# A minibinder against a Flavobacterium DUF6265 protein

The surface this binder covers on its target, a DUF6265 domain-containing protein from Flavobacterium, is built mostly from β-strands, with a few loop residues alongside. It mixes aromatic and aliphatic side chains with polar and charged ones.

Target sequence: MRQFFLFSALSLLLFSCTNNSKNEKIKASEWLLGEWVNQSKEGIVSENWSQPNDSTLVAGSFFIKEKDTLHFENIALTEKDGELLYETTIQGQNDDKPIVFPLLSETENELVFENLQNDYPQKIKYQRNSKSVITISISGKQAKKVVSEQFKMTKIK

Starting binder, 74 residues: DPEFEEFLKEIKEKIDEVVSESGDKEFAKKMKSFLKRVRKLGDGVKKAQKEIYMDAVSTVARVELEEEKEKMQQ

Predicted structure:
Amino acid sequence: MRQFFLFSALSLLLFSCTNNSKNEKIKASEWLLGEWVNQSKEGIVSENWSQPNDSTLVAGSFFIKEKDTLHFENIALTEKDGELLYETTIQGQNDDKPIVFPLLSETENELVFENLQNDYPQKIKYQRNSKSVITISISGKQAKKVVSEQFKMTKIK
Amino acid sequence: DPEFEEFLKEIKEKIDEVVSESGDKEFAKKMKSFLKRVRKLGDGVKKAQKEIYMDAVSTVARVELEEEKEKMQQ
């Protein structure tokens, strides 16, 4: 550990690498872009992703659960200092402050975000099943049980 | 918010058109409830997020209308 912190040249390499690979996690997440829908007997979920700038993806997630529940979340996915952050804002919750889920793990076809300090969910996963199908999963502890939900989403635009 | 009100009016007009063609009373009741809830939730959405909200609502409305139109063809 001391050898890693004594390298001033290593600091320069990290800075140089940051400049050359800027927004690489956002670029690797561009498969999220588009309009996605899950339609079931229980309701409709839509999640529409767009890219306002090179370091940010944004989405609106709108869903009806159990027919009478209507829900809207504003989502921002931002790369900052090589870290990918998933921020969700629900009006009237958490004093309108975003809840932040840092990236836990990634592959070519999967993004996992986690915040163990949040009540529910604690984990959010996006899986790329194909060019036109993704699976969104949320999970966490509720009343001493691990609970999960997932939505298989089809791209419609 | 005049932009949001115009948005809701446009969706309602499209819904009313499909309801008139289908005569489907259950669909009409569902979509009336949908618009009422969309308005209530949308009144609380901040101005900066309103366009994203309307786009998401439009996606759901389009899916519902297309599904109803397909049922009329069968």
């Amino acid at each position: 550990m001391r050898q890693f912190f004594l390298f001033s040249a290593l600091s320069l390499l990290l800075f140089s690498c940051t400049n050359n690979s800027k927004n690489e996690k956002i670029k690797a997440s561009e498969w999220l872009l588009g309009e996605w829908v899950n339609q079931s007997k229980e309701g409709i979920v839509s999640e529409n992703w767009s890219q306002p700038n090179d370091s940010t993806l944004v989405a609106g997630s709108f869903f009806i659960k159990e027919k009478d529940t209507l829900h809207f979340e504003n989502i921002a996915l931002t790369e900052k200092d090589g870290e990918l952050l998933y921020e969700t804002t629900i009006q009237g919750q958490n004093d309108d402050k975003p809840i932040v889920f840092p990236l836990l793990s990634e592959t070519e076809n999967e993004l996992v975000f986690e915040n163990l300090q949040n009540d529910y969910p604690q984990k959010i996963k996006y899986q790329r099943n194909s060019k036109s199908v993704i699976t969104i999963s949320i999970s966490g502890k509720q009343a001493k049980k691990v609970v999960s939900e997932q939505f298989k989403m089809t791209k419609i635009k | 918010d005049p932009e949001f009100e115009e948005f809701l009016k446009e969706i309602k007009e499209k819904i009313d058109e499909v309801v008139s063609e289908s005569g489907d009373k259950e669909f009409a009741k569902k979509m009336k409830s949908f618009l009422k809830r969309v308005r209530k939730l949308g009144d609380g959405v901040k101005k900066a997020q309103k366009e994203i909200y309307m786009d998401a609502v439009s996606t759901v409305a389009r899916v519902e209308l297309e599904e109803e139109k397909e049922k009329m063809q069968q």

The binder's helix 2 lies against target Phe62, Asp68, Leu70 and His71. Helix 3 covers target Phe72, Phe62 and Ile44 and reaches the polar Asn48 and Glu35.

Nothing here is measured experimentally: structures and binding effects are computational predictions. Each round makes one or two replacements in the parent, the best design so far.

## Round 1: G44T and T59V

Binder Gly44, ending helix 2, hydrogen-bonds through its backbone to target Gln91. Thr59 in helix 3 touches target Ser46 and hydrogen-bonds to Asn48. Benchmarked against the parent, the variant ranks far lower for predicted binding. It cannot be placed reliably. Branching at 44 may strain the turn, and valine lacks threonine's hydroxyl; either could be responsible.

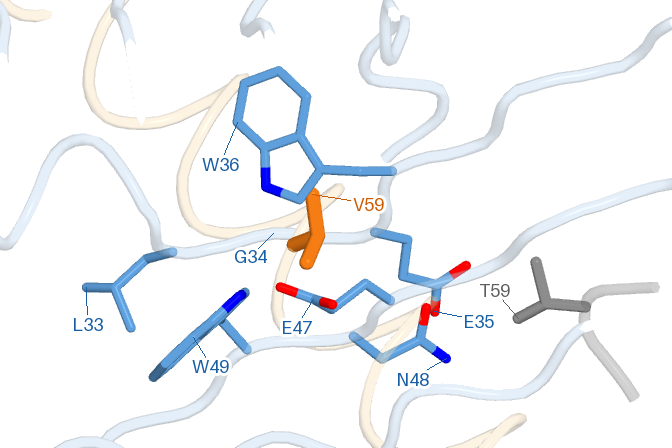
T59V overlaid on the parent's pose, with the old side chain gray, the new one orange and target residues, including Glu35 and Asn48, blue. Throughout, dashed lines are the polar contacts of just the one model drawn; the description keeps to bonds found in a majority of the models.

## Round 2: E64R

Binder Glu64 in helix 3 rests against target Ile44. The predicted result is a large loss of binding relative to the parent. No dependable complex emerges, but a long, positively charged side chain may suit this spot poorly.

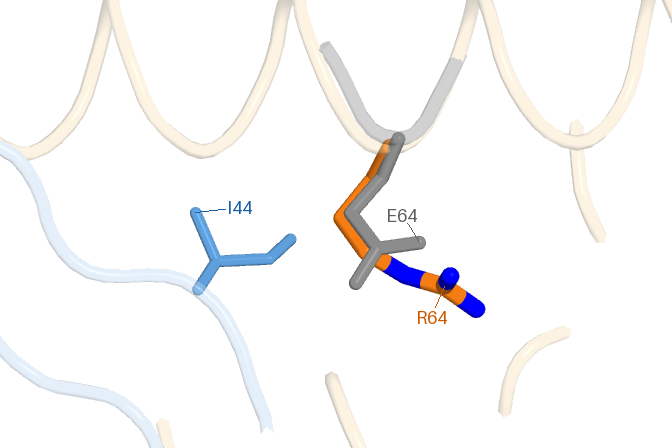
E64R beside target Ile44.

## Round 3: V45S

Binder Val45, in the loop between helices 2 and 3, contacts target Phe72. The variant greatly underperforms the parent in the prediction. Its placement is uncertain; plausibly, a polar hydroxyl is a poor partner for the aromatic ring.

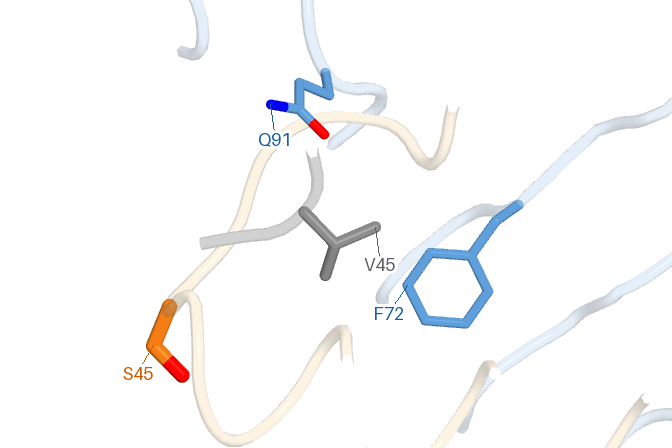
V45S overlaid on the parent's pose, near target Phe72 and Gln91.

## Round 4: V57A

Binder Val57 in helix 3 is one of several residues surrounding target Phe62. For modelled binding, V57A is strongly detrimental. The contacts are unresolved, but removing two methyl groups probably leaves a gap beside the ring.

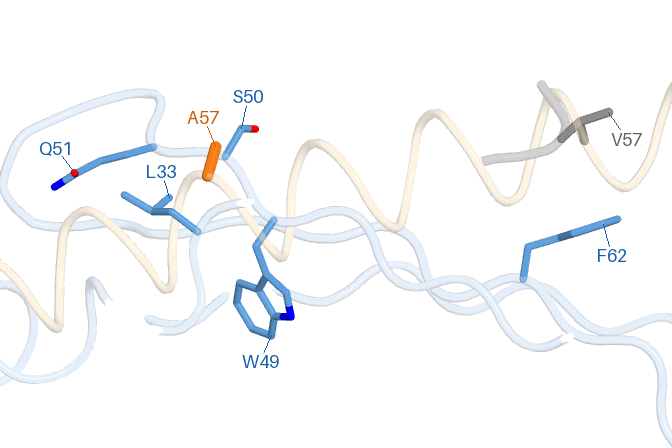
V57A overlaid on the parent's pose, with target residues including Phe62.

## Round 5: D55S and A56M

In helix 3, binder Asp55 grazes target Asn48, while binder Ala56 touches target Phe62 and hydrogen-bonds through its backbone to Ser46. Set against the parent, the variant is predicted to bind much more weakly. It has no trustworthy pose. Methionine may crowd the strands, although its effect is not isolated.

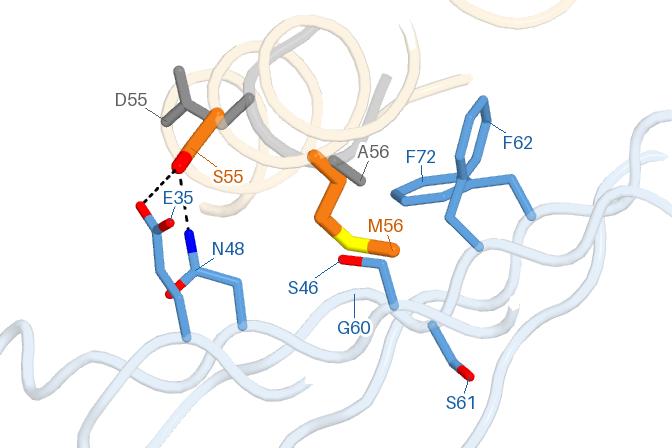
A56M and D55S near target Ser46, Asn48 and Phe62.

## Round 6: G44S

Binder Gly44, whose backbone bonds to target Gln91, now changes alone. The variant ranks far below the parent for computed binding. No reliable geometry explains this, but glycine allows backbone angles that other residues resist, and the end of this helix may need them.

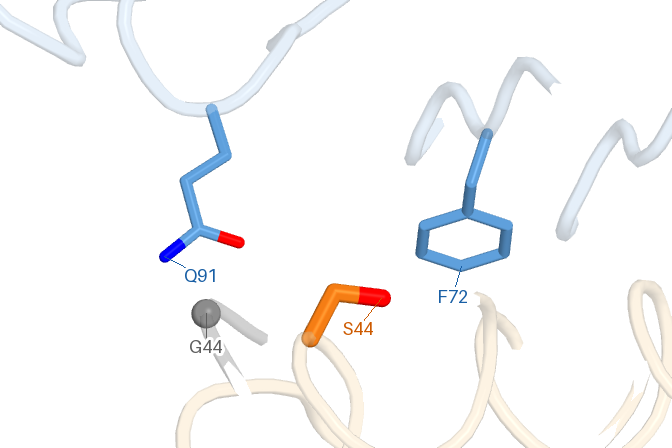
G44S overlaid on the parent's pose, near target Phe72 and Gln91.

## Round 7: R37H and A56G

Binder Arg37 in helix 2 lies along target Leu70 and forms a salt bridge with Asp68; binder Ala56 meets target Ser46 and Phe62. The prediction is a large loss of binding, with no settled pose. Histidine has less reach and is usually uncharged, while glycine tends to destabilize helices, so both are suspects.

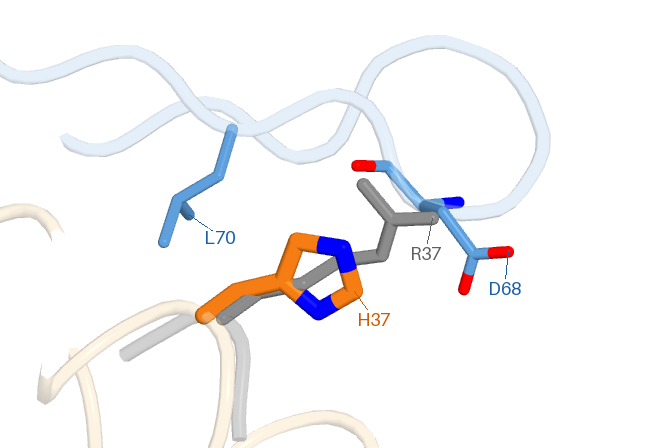
R37H beside target Asp68 and Leu70.

## Round 8: R37K

Binder Arg37, the partner of target Asp68 and Leu70, becomes lysine. The variant outperforms the parent in predicted binding, and R37K is carried forward. Lysine keeps the Leu70 contact and trades the salt bridge for a hydrogen bond to the backbone of Asp68. Its compact amino group may fit this target loop better than arginine's broad tip.

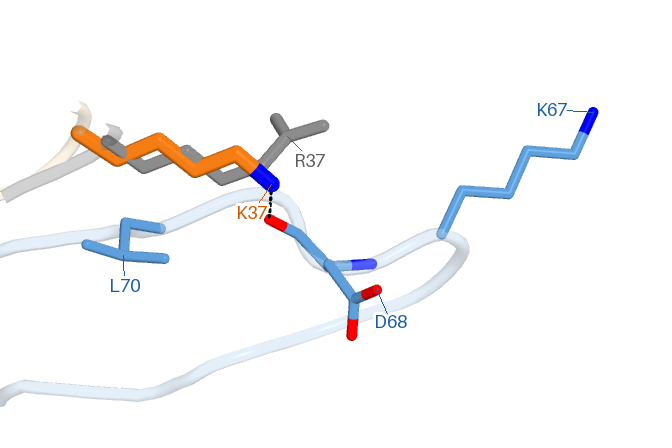
R37K with target Lys67, Asp68 and Leu70.

## Round 9: A56L and V63M

The backbone of binder Ala56 bonds to target Ser46, and Val63, further along helix 3, touches target Val37 and Ile44. For predicted binding, the pair is highly detrimental. The variant cannot be docked with confidence; either larger side chain might hold the helix away from the strands.

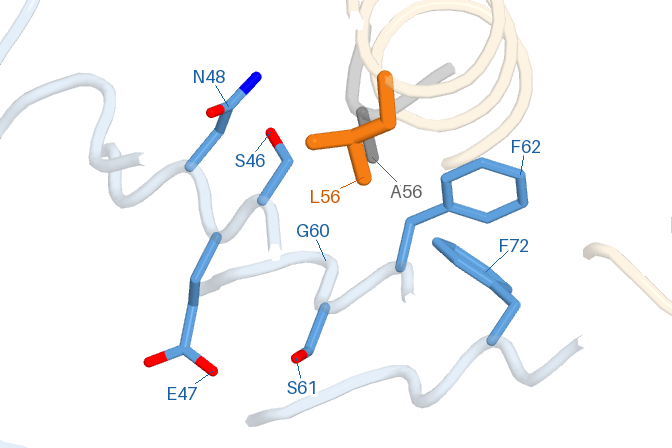
A56L among target Ser46, Gly60 and Phe62.

## Round 10: R62E

Binder Arg62 in helix 3 forms a salt bridge with target Glu35 but also sits near the positive target Lys157. The variant is a much weaker binder than the parent in the model. Its contacts are uncertain. Turning attraction to Glu35 into repulsion probably costs more than any benefit near Lys157.

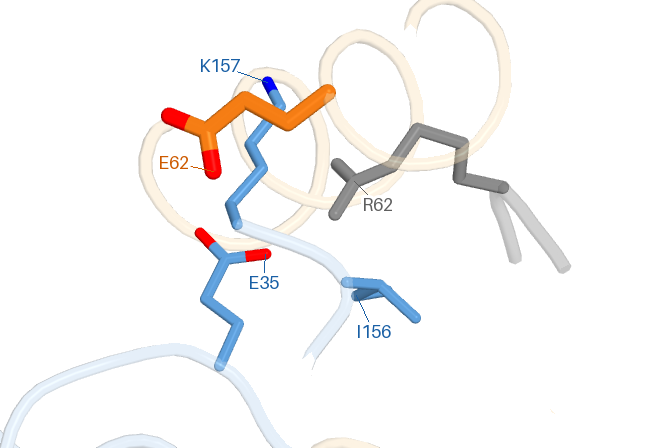
R62E overlaid on the parent's pose, near target Glu35 and Lys157.

## Round 11: K37Y and D55N

Binder Lys37 engages target Asp68 and Leu70, and the backbone of binder Asp55 now bonds to target Asn48. Compared with the parent, the variant ranks far lower for predicted binding. With no credible pose, losing lysine's amino group is only one possible cause.

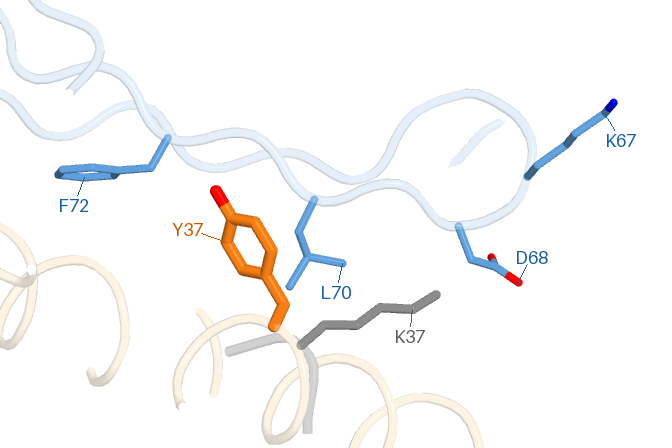
K37Y overlaid on the parent's pose, near target Asp68 and Leu70.

## Round 12: Y53M and D55E

Binder Tyr53 in helix 3 spans target Phe62 and Phe72, while binder Asp55 bonds to target Asn48. The computed result is a large drop in binding. Glutamate keeps the backbone bond, but methionine reaches only Phe72. Binder Leu41 shifts from target Leu70 and His71 to Phe72, which binder Val45 no longer touches. This suggests that tyrosine organizes the hydrophobic cluster, though D55E may contribute to the loss.

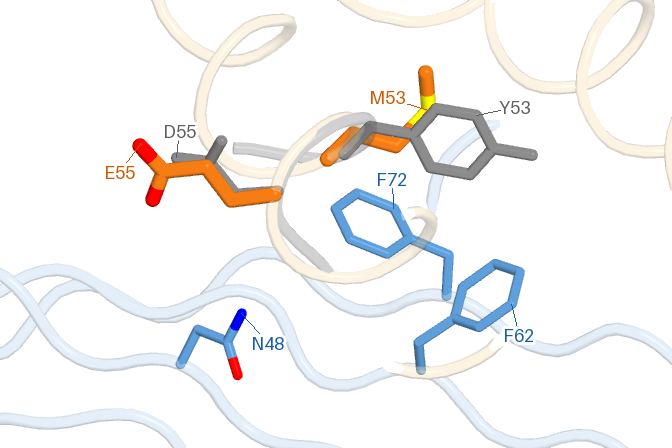
Y53M and D55E with target Asn48, Phe62 and Phe72.

## Round 13: K37R and T59F

Binder Lys37 contacts target Asp68 and Leu70; binder Thr59 touches target Ser46 and hydrogen-bonds to Glu35 and Asn48. The pair falls far short of the parent in the prediction and yields no clear pose. Restoring arginine presumably undoes the earlier gain, and phenylalanine adds bulk without a hydrogen-bonding group.

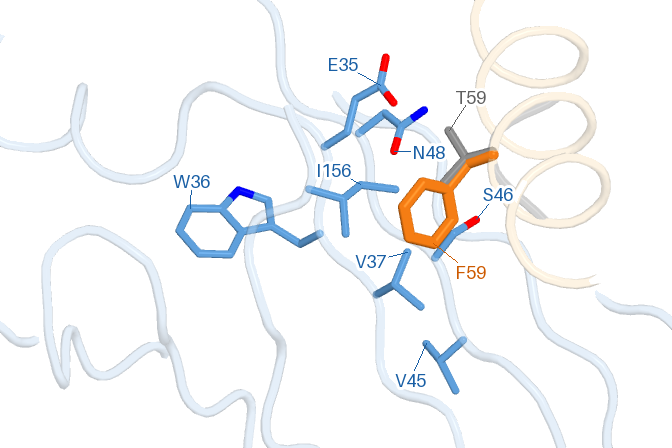
T59F overlaid on the parent's pose, near target Glu35, Ser46 and Asn48.

## Round 14: T59Q and R62W

Binder Thr59 and Arg62 both engage target Glu35, by a hydrogen bond and a salt bridge respectively. For modelled binding, replacing them is very damaging. The arrangement is unresolved, but tryptophan cannot form the salt bridge, and glutamine may overreach threonine's partners.

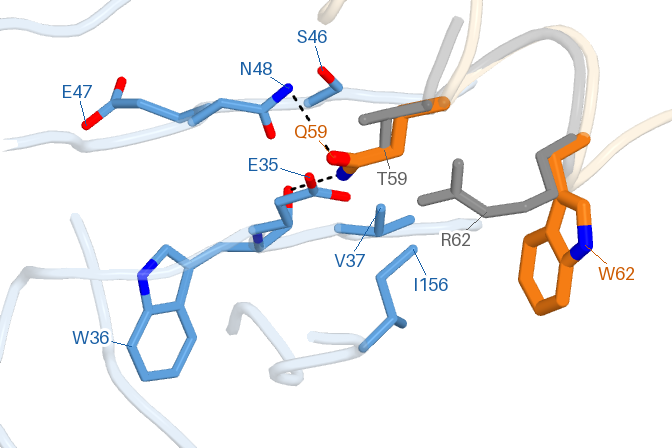
T59Q and R62W near target Glu35 and Asn48.

## Round 15: A61L and E64M

Binder Ala61 in helix 3 has no persistent target contact, and binder Glu64 touches target Ile44. Set against the parent, the variant is a stronger predicted binder, and both replacements are kept.

Binder Met64 meets target Ile64, while binder Leu61 still lacks a steady partner. Elsewhere, binder Phe34, Leu41 and Val63 gain contacts with target Leu70, Phe72 and Gln39, respectively. Methionine may suit these isoleucines better than charged glutamate or arginine, but leucine could also help indirectly.

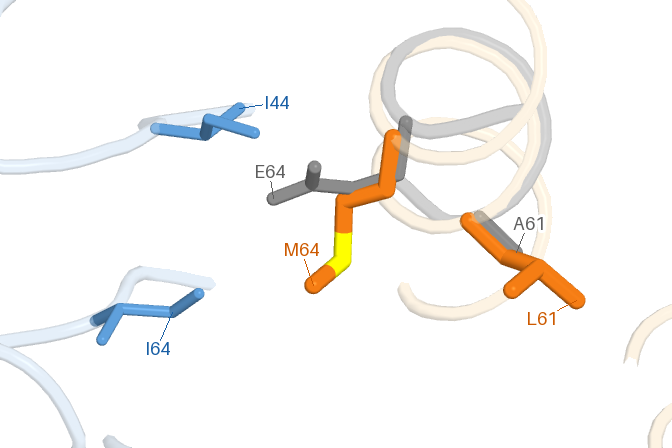
E64M and A61L with target Ile44 and Ile64.

## Round 16: L41H and V45A

Binder Leu41 in helix 2 touches target Leu70, His71 and Phe72, sharing the last with binder Val45. The variant ranks about equally for predicted binding, and the parent stays. Histidine retains Leu70 and Phe72, and both new residues make backbone hydrogen bonds to target Gln91. Binder Lys37 gains bonds to the target backbone, while binder Phe34 loses its packing on target Phe62 and Leu70. Such gains and losses may cancel.

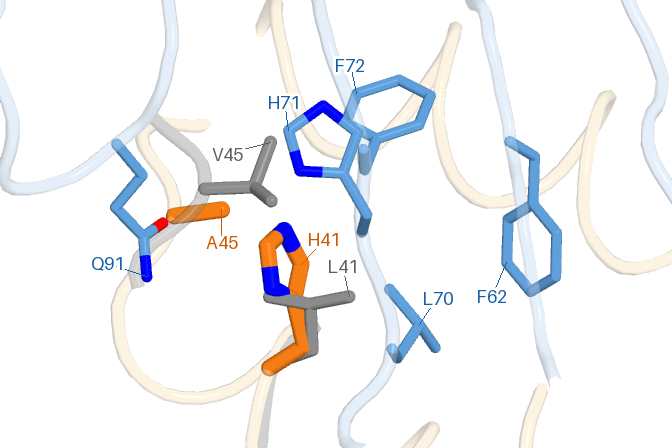
L41H and V45A near target Leu70, Phe72 and Gln91.

## Round 17: K46P and A56S

Binder Lys46 in the loop touches target Asp96; binder Ala56 contacts target Phe62 and bonds to Ser46. The predicted result is a gain over the parent, and both replacements are carried forward.

Proline makes no lasting target contact, and serine keeps Phe62 without the Ser46 bond. Binder Lys37 adds packing on target Asp68, while the contacts that binder Leu41 and Val63 gained in round 15 disappear. These changes do not readily explain the improvement; proline may stiffen the loop, but neither replacement is tested alone.

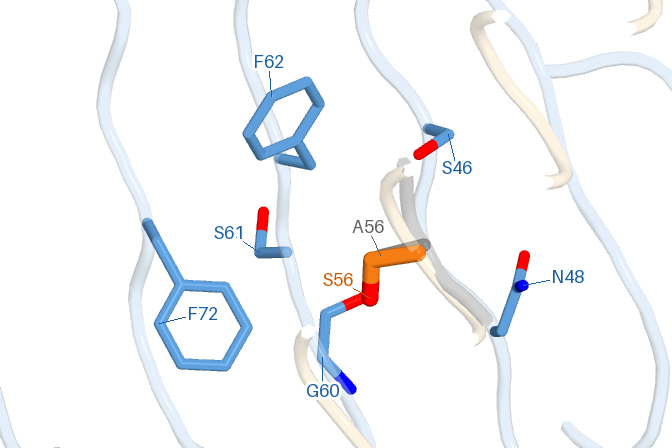
A56S among target Ser46, Asn48 and Phe62.

## Round 18: K37Q and I52N

Binder Lys37 bonds to the backbone of target Lys67 and Asp68, and Ile52 in helix 3 rests on target Val58 and Phe72. The variant substantially underperforms the parent in computed binding. Glutamine bonds to the backbone of target Asp68 and Leu70, but asparagine only brushes its neighbors. Lost hydrophobic packing is a plausible cause, as is the lost charge.

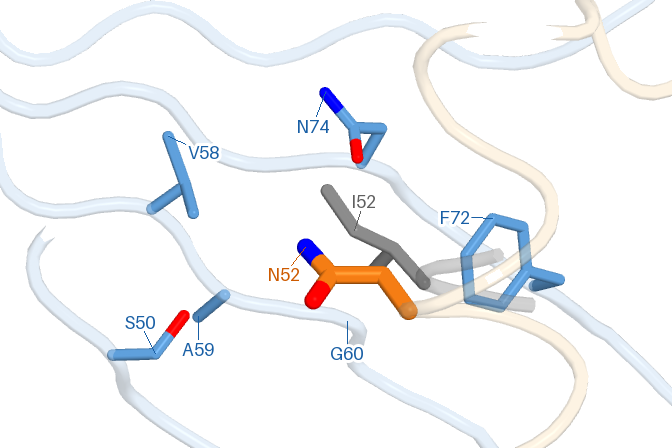
I52N near target Val58, Phe72 and Asn74.

## The final design

The best design comes from round 17 and carries R37K, K46P, A56S, A61L and E64M. It ranks far above the start for predicted binding, with a confidently modelled interface.

Final sequence: DPEFEEFLKEIKEKIDEVVSESGDKEFAKKMKSFLKKVRKLGDGVPKAQKEIYMDSVSTVLRVMLEEEKEKMQQ

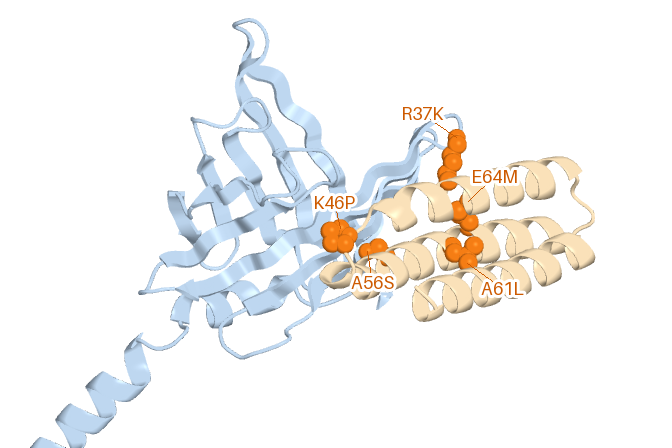
The final complex, with the target pale blue, the binder pale orange and side chains that differ from the start as orange spheres.

## What this target wants

The predictions favor hydrophobic cover over target Phe62 and Phe72, supplied by binder Phe34, Val45, Ile52, Val57 and Val60, with the aromatic Tyr53 spanning both rings. Around this cluster they favor specific polar partners: binder Lys37 for the target's Lys67–Asp68 backbone, binder Thr59 for target Glu35 and Asn48, and binder Arg62 for target Glu35.

They also favor glycine at binder position 44 and, on evidence from paired replacements only, alanine or serine at 56, proline at 46 and nonpolar residues at 61 and 64. The clearest things to avoid in the binder are serine at 44 or 45, alanine at 57, a negative charge at 62 and arginine at 64. Bulky residues at 56 or 59 also look unfavorable, although each is tried alongside another change.